The target is the C-terminal domain-containing protein of the ubiquitin 3 binding protein But2 family from the fungus Sphaerobolus stellatus.

Target sequence: MHFQLSTILSLSILAVSTMASPQFLPGPGVTLSFADGTTEHFPFDTCIPSAEDGLGSTVTFATFSEAVICTLFNQADCDGTVSVPVPFPPIVPVPNPFVAGFIVNSATCSSV

The binder is an antibody Fv, numbered sequentially along each chain.

Starting design: VH: EVQLVESGGGLVQPGGSLRLSCAASGFTLNDYAIHWVRQAPGKGLEWVASIDPGDGDTYYADSVKGRFTISADTSKNTAYLQMNSLRAEDTAVYYCARDGLPTPFSKIIYFRYWGQGTLVTVSS VL: DIQMTQSPSSLSASVGDRVTITCRASQSIYNYLAWYQQKPGKAPKLLIYSASKRMSGVPSRFSGSRSGTDFTLTISSLQPEDFATYYCQQGYRGLATITFGQGTKVEIK

Predicted structure:
């Protein structure tokens, strides 16, 4: 018996288990999934804060309850250098959406 | 860092004209909406006019439509309020303020940064 | 046009009191409401936006809430620096107008 069942099963289960289900979103807004396995929810039209190391370094995925346009900032509190608007689709988890030509320290998203 | 400095206030007779300036620093004017808000002596706050970045769409309170014009000069990082046909009830401190989030895509307008105001007195 | 009815127009309170100020919008503005503090001779200062989001540096004793078209600013334990006039402001960009409440003056009892 020389099956790779455990490898296939482990990869399949892990991939499914690590993708957060959008059906558990707390309401309209953005849900961030962090590298430490925690999540946090932010309403649209609010400023998403960074912890200490920037959003791009700590966020693994984001899920948007609706189609959005986001703006990214190099400073806290949605200040400083402003990115071009970036669209994202609803529901589908988006890997690390906080990537710009600078370290992203805050962001805001609005539904389309 | 972010600063808004109003200038151009003063005493003017009824029917006269005045142009206010709002010099912005610490941010790019064309990324955010700019607003004028006034406060008559001893009274509350009244929104006057707004200008959106990019397309430059303008909005006015009914009390000033046809008399006031808001504009922006992105090369000078400065917004303006041209006030014509001034009336005694236009007497107020005029503040410029910046939107809290970049437009045009955010649905909320709130005034995160304010200047210190410039006084306009319309009196015979 | 949207009317913002703010109450009370004034109130007297002591340090340590819980203070509640309300605004009612004449139609739905969702969460698109802000609260400002203004001291005599100064420009207004933003406290809260989006009905309940406190600005950085604003003390946690300030909170905002919404129930339908009714909005509330609460100061849980009034401090000496909190004696000021407070304004609500609707800011739904889709409405092309911006409206303030008439203000609430909070005075020392």

The target site combines strand residues (I69, C70, T71, F73 and T108 to S111) with loop residues (D45 to C47, D77 to D79, V82, S83 and P85). All structures and outcomes here come from computational modelling and have not been tested experimentally. Each design is compared with the baseline, the best design up to that point.

## Design 1: heavy-chain 105

What does heavy-chain F105→L do in CDR-H3?

Prediction: The design is expected to bind worse, so the baseline stays. Leucine keeps phenylalanine's contacts with target I69 and P85 and its backbone hydrogen bond to target S110. The smaller side chain may cover this patch less well, though heavy-chain R112 also loses its packing against target D77.

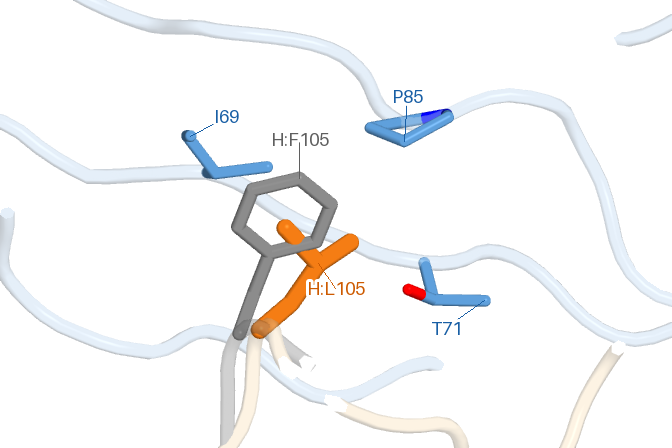
Heavy-chain F105→L beside target I69, T71 and P85, with the old side chain gray, the new one orange and target residues blue. These views use one predicted model apiece and draw its polar contacts as dashes; only those that persist from model to model count as bonds in the text.

## Design 2: heavy-chain 105, light-chain 56

What happens with two new charges, heavy-chain F105→E / light-chain S56→K?

Prediction: A large predicted loss, and neither is kept. The baseline phenylalanine touches target I69 and P85, while the CDR-L2 serine hydrogen-bonds to target D77. The variant cannot be placed reliably on the target. Glutamate may suit those nonpolar neighbours poorly, but either mutation could be responsible.

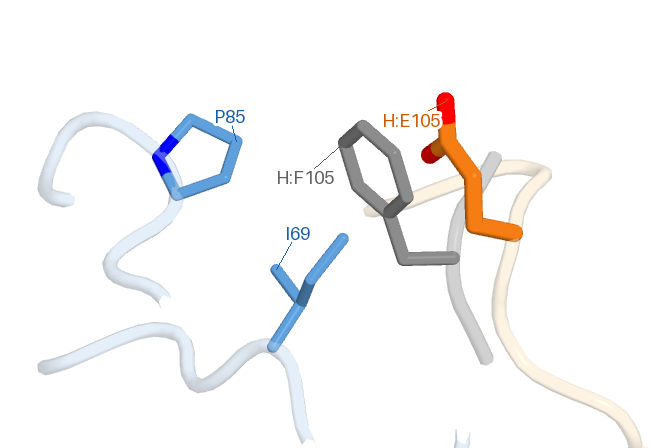
Heavy-chain F105→E, overlaid on the baseline pose near target I69 and P85.

## Design 3: heavy-chain 112

How does heavy-chain R112→P fare at the base of CDR-H3?

Prediction: It is predicted to destabilize the complex greatly and is dropped. Arginine forms salt bridges with target D77 and D79 and hydrogen-bonds to the D77 backbone. Proline offers neither charge nor a hydrogen-bond donor, which may explain why no dependable binding geometry emerges.

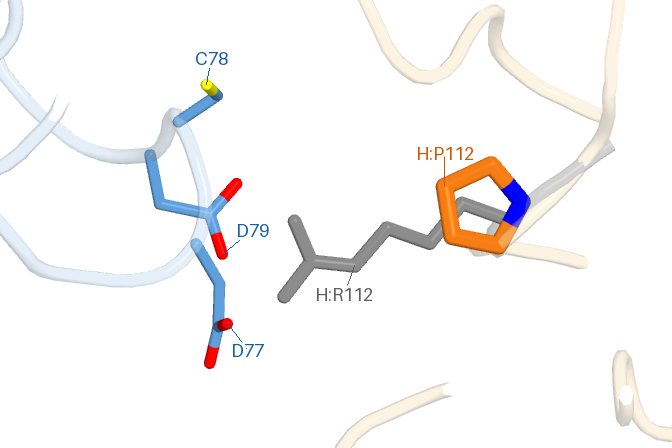
Heavy-chain R112→P, overlaid on the baseline pose near target D77, C78 and D79.

## Design 4: light-chain 53

What follows from light-chain K53→I in CDR-L2?

Prediction: A predicted gain makes this the new baseline. Both side chains rest against target T46, and branched, nonpolar isoleucine may suit the threonine methyl group better than flexible lysine does. The gain comes despite two lost hydrogen bonds, from heavy-chain Y32 to the target C78 backbone and from light-chain S56 to target D77.

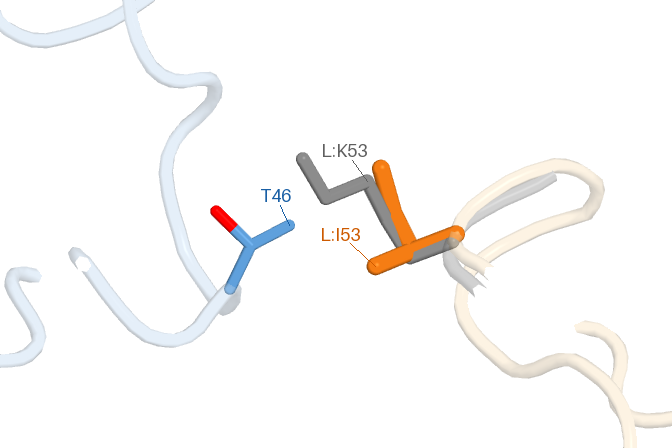
Light-chain K53→I beside target T46.

## Design 5: heavy-chain 101

How does an aromatic ring, heavy-chain L101→Y, suit CDR-H3?

Prediction: The design is predicted to bind far worse, so leucine stays. Leucine lies against target D45, C78 and T108. Tyrosine keeps these contacts and adds packing and hydrogen bonds at target T46 and C47, bonding to their backbones, while heavy-chain P102 loses target V82. The contacts do not explain so large a loss, though the ring may strain the loop.

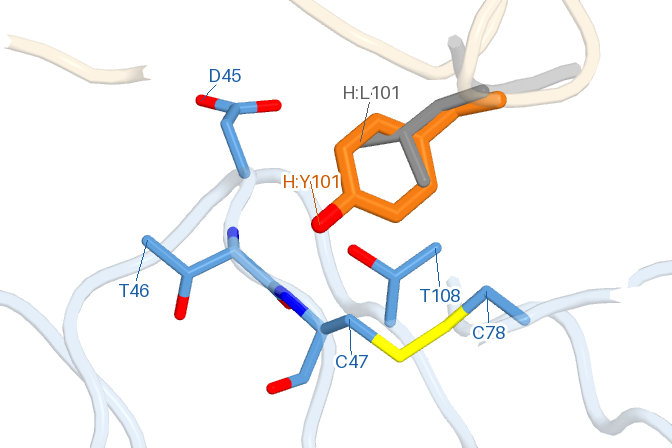
Heavy-chain L101→Y among target D45, T46, C47, C78 and T108.

## Design 6: light-chain 32 and 50

What do the positive charges of light-chain Y32→R / S50→K bring?

Prediction: They bring a large predicted loss and are discarded. In the baseline, the CDR-L1 tyrosine touches and hydrogen-bonds to target D45, while the CDR-L2 serine only grazes target T46. The variant's position is uncertain. Arginine may be unable to reproduce the ring's fit despite its complementary charge, but the lysine could also contribute.

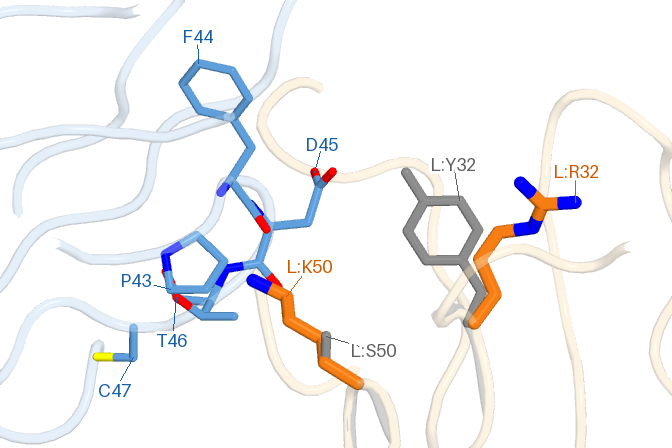
Light-chain Y32→R / S50→K, overlaid on the baseline pose near target P43 to C47.

## Design 7: heavy-chain 112, light-chain 49

What is the effect of heavy-chain R112→Y / light-chain Y49→L?

Prediction: The pair is predicted to destabilize the complex severely, and the baseline stands. Here arginine pairs with target D79 and hydrogen-bonds to the target D77 backbone. The framework tyrosine covers target T46 and bonds to the target C47 backbone. Removing both the charge and that hydroxyl plausibly weakens two anchors, and no trustworthy arrangement is found.

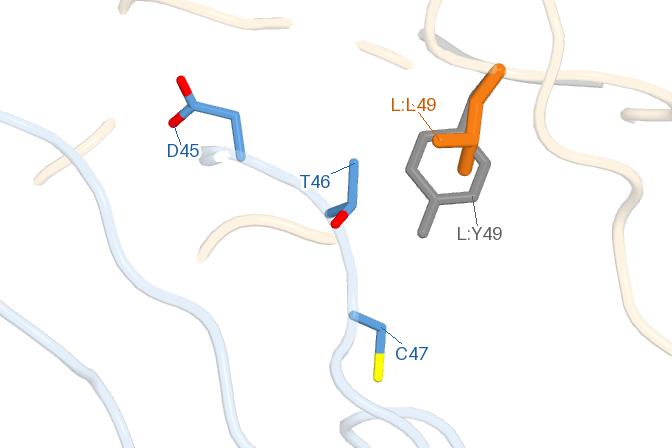
Light-chain Y49→L, overlaid on the baseline pose near target D45, T46 and C47.

## Design 8: heavy-chain 106 and 108

How does CDR-H3 respond to heavy-chain S106→K / I108→N?

Prediction: Modelled binding is much worse, so both are left behind. Serine only brushes target D45 and S110, whereas isoleucine sits against D45. The new contacts cannot be assigned with confidence. Asparagine may give up useful packing, or lysine may crowd the loop.

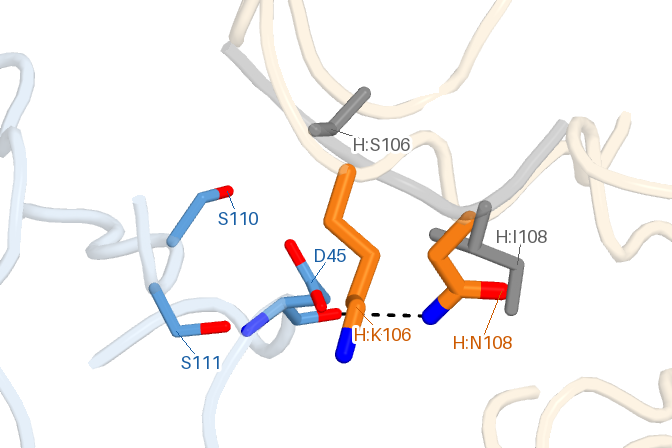
Heavy-chain S106→K / I108→N near target D45, S110 and S111.

## Design 9: heavy-chain 107 and 113

Where does heavy-chain K107→Y / Y113→N lead?

Prediction: It leads to a large predicted loss, and the baseline holds. The CDR-H3 lysine meets target D45 through packing and its own backbone, and also hydrogen-bonds to the target S111 backbone. Heavy-chain Y113 hydrogen-bonds to target D79. The variant has no settled placement, perhaps because the replacements cannot reach the same partners.

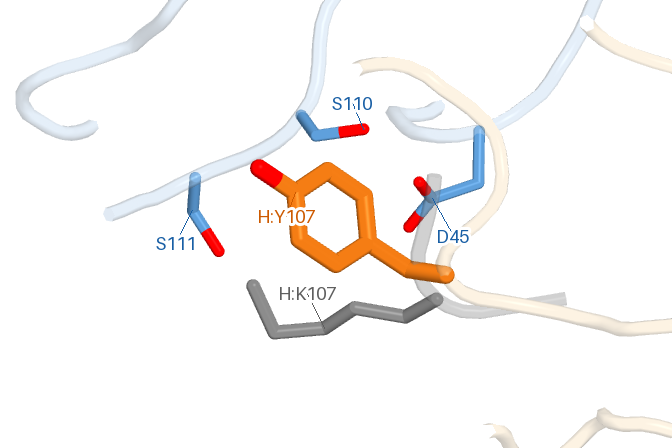
Heavy-chain K107→Y, overlaid on the baseline pose near target D45, S110 and S111.

## Design 10: heavy-chain 108

What does heavy-chain I108→R do on its own?

Prediction: This design is predicted to bind far worse and is set aside. Isoleucine nestles against target D45, so arginine might seem a natural salt-bridge partner, yet no reliable complex results. Together with design 8, this suggests that compact nonpolar shape matters more here than polarity.

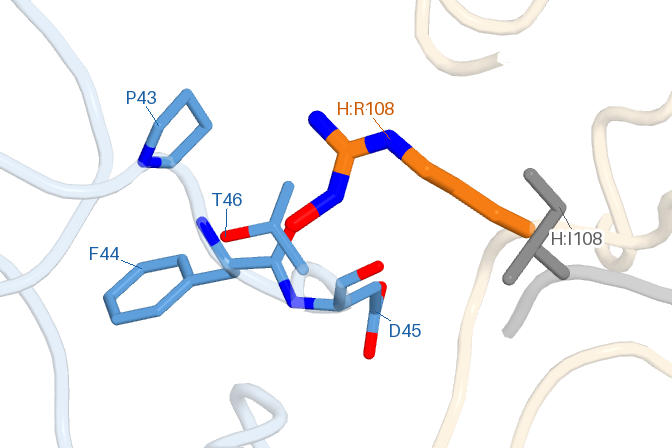
Heavy-chain I108→R near target P43, F44, D45 and T46.

## Design 11: heavy-chain 100

What comes of adding a side chain with heavy-chain G100→F?

Prediction: Predicted binding is essentially unchanged, and glycine stays. This CDR-H3 glycine has no persistent target contact. Phenylalanine reaches target C47, but heavy-chain P102 loses target V82, so the two effects may cancel.

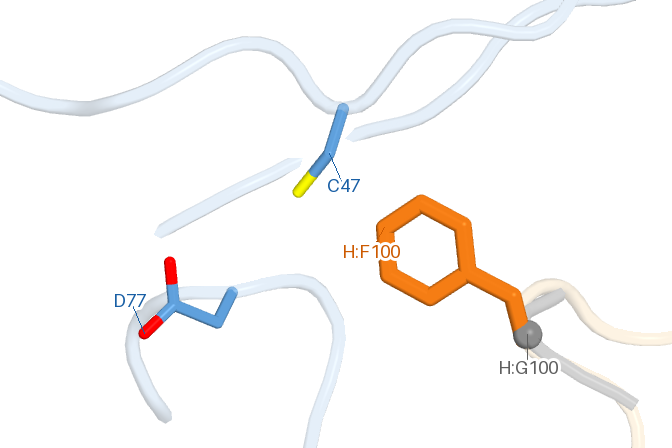
Heavy-chain G100→F near target C47 and D77.

## Design 12: heavy-chain 112

How does the small, branched residue of heavy-chain R112→V compare?

Prediction: The predicted loss is large, and arginine remains. Valine's side chain can supply neither the salt bridge to target D79 nor the hydrogen bond to the target D77 backbone, and the binding mode becomes uncertain. Proline's backbone constraint is therefore probably not the whole explanation for design 3.

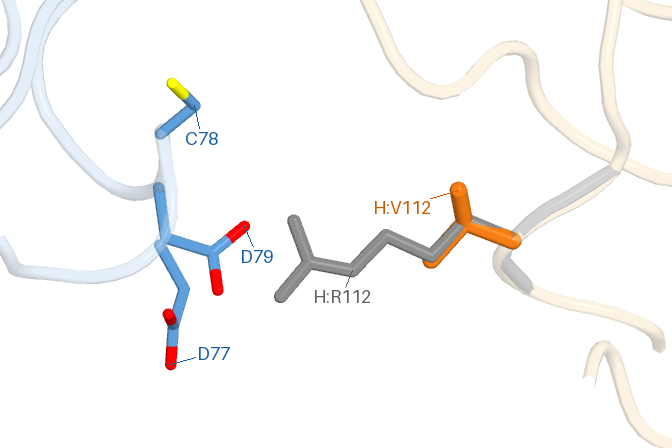
Heavy-chain R112→V, overlaid on the baseline pose near target D77, C78 and D79.

## Design 13: heavy-chain 101 and 102

What if two neighbours change together, as in heavy-chain L101→Y / P102→L?

Prediction: The pair is predicted to destabilize the complex and is not adopted. Tyrosine trades target D45 for T46 and C47. Leucine gives up proline's packing against target F73 and V82 for a backbone hydrogen bond to target T71. Heavy-chain T103 and P104 take over target S110 and P85 from heavy-chain F105. The loss is milder than with tyrosine alone, suggesting that a rearranged loop partly accommodates the ring.

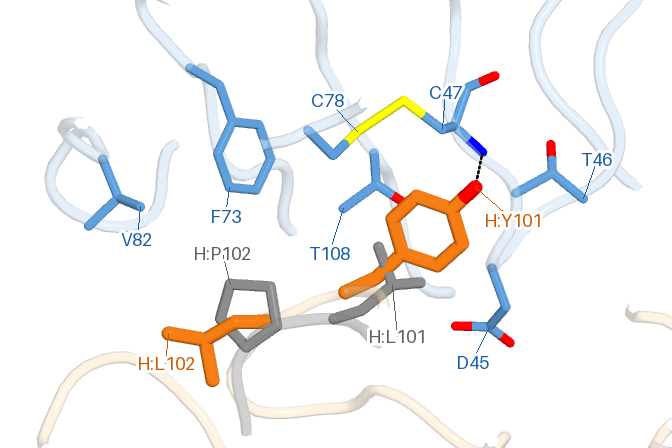
Heavy-chain L101→Y / P102→L among target D45 to C47, F73, C78, V82 and T108.

## Design 14: heavy-chain 103 and 105

How does heavy-chain T103→V / F105→T fare in the middle of CDR-H3?

Prediction: It is predicted to bind better and becomes the baseline. Heavy-chain position 103 has no lasting target contact before or after. The new threonine keeps target I69, gives up P85 and S110, and meets C70 and T71, hydrogen-bonding to the latter. Its methyl and hydroxyl may suit this partly polar strand, although valine could help by shaping the loop.

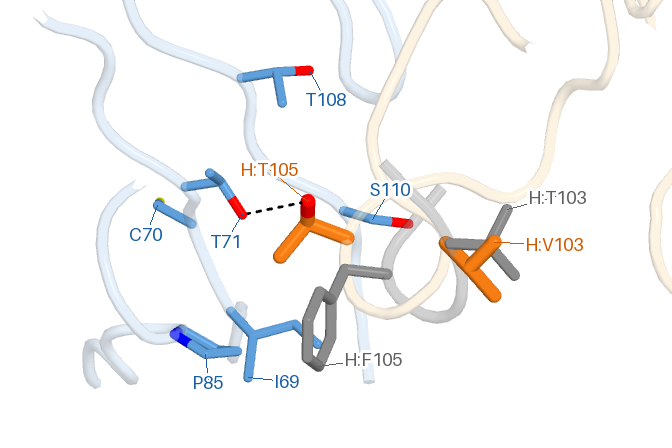
Heavy-chain T103→V / F105→T near target I69, C70, T71, P85, T108 and S110.

## Design 15: heavy-chain 31 and 104

What results from heavy-chain D31→Y / P104→T?

Prediction: The pair is predicted to stabilize the complex and joins the baseline. In CDR-H1, tyrosine touches target V82 as aspartate does, and a ring is plausibly a better partner for valine than a charge is. Threonine, like proline, only skims target I69 and P85. Heavy-chain K107 gains a hydrogen bond to target S110, but neither mutation can be credited alone.

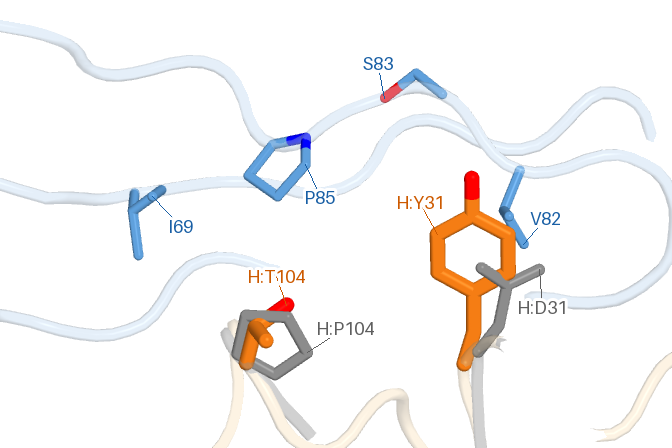
Heavy-chain D31→Y / P104→T near target I69, V82, S83 and P85.

## Design 16: light-chain 32 and 49

What happens when rings are exchanged in light-chain Y32→H / Y49→W?

Prediction: A large predicted loss leaves the baseline in place. Histidine loses tyrosine's packing and hydrogen bond with target D45. Tryptophan touches target T46 and C47 but lacks the bond to the C47 backbone. Light-chain I53 regains contact with target T46 as heavy-chain L101 loses it. One or both tyrosine hydroxyls probably matter beyond the rings themselves.

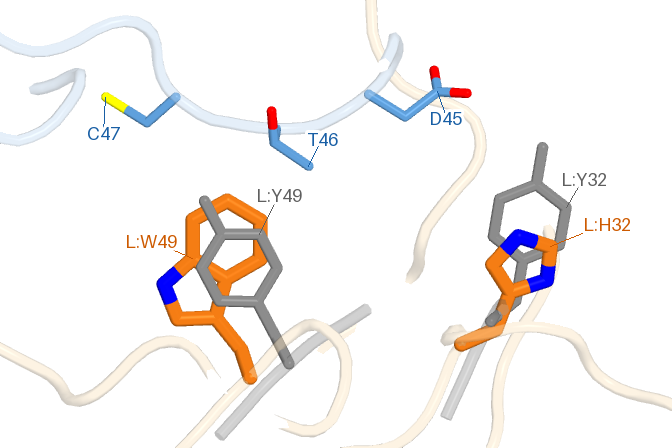
Light-chain Y32→H / Y49→W beside target D45, T46 and C47.

## The final design and the target's preferences

Design 15 is the best overall and is predicted to bind far better than the start, with a confidently modelled interface. It carries heavy-chain D31→Y / T103→V / P104→T / F105→T and light-chain K53→I.

Final design: VH: EVQLVESGGGLVQPGGSLRLSCAASGFTLNYYAIHWVRQAPGKGLEWVASIDPGDGDTYYADSVKGRFTISADTSKNTAYLQMNSLRAEDTAVYYCARDGLPVTTSKIIYFRYWGQGTLVTVSS VL: DIQMTQSPSSLSASVGDRVTITCRASQSIYNYLAWYQQKPGKAPKLLIYSASIRMSGVPSRFSGSRSGTDFTLTISSLQPEDFATYYCQQGYRGLATITFGQGTKVEIK

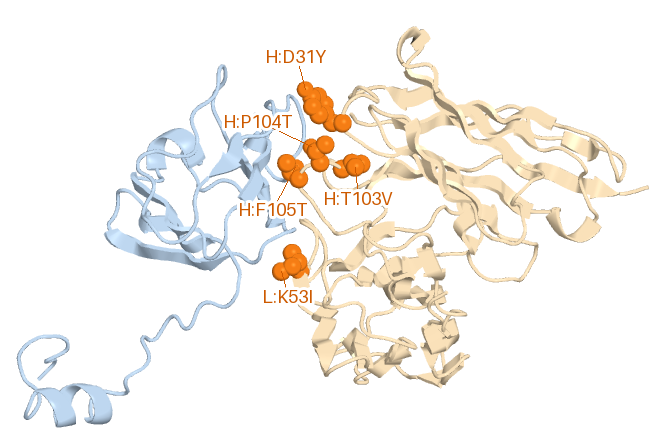
The final complex, with the target pale blue, the binder pale orange and side chains that differ from the start as orange spheres.

The predictions favor specific partners for the target's acidic loops. Heavy-chain R112 supplies a positive charge for target D79 and a donor for the D77 backbone, supported by heavy-chain Y113. Around target D45 to C47, they favor hydrogen-bonding tyrosines at light-chain 32 and 49 and aliphatic side chains at heavy-chain 101 and 108. Heavy-chain K107 links this loop to target S110 and S111.

Along the target strand from I69 to F73, the favored combination has heavy-chain P102 and a small, hydroxyl-bearing T105, with V103 and T104 between them. It also places heavy-chain Y31 against target V82 and a nonpolar isoleucine at light-chain 53.

The predictions argue against replacing heavy-chain R112, putting tyrosine at heavy-chain 101 or arginine at heavy-chain 108, and exchanging both light-chain tyrosines. Neither extra contacts nor a new positive charge near a target aspartate is enough to ensure better predicted binding.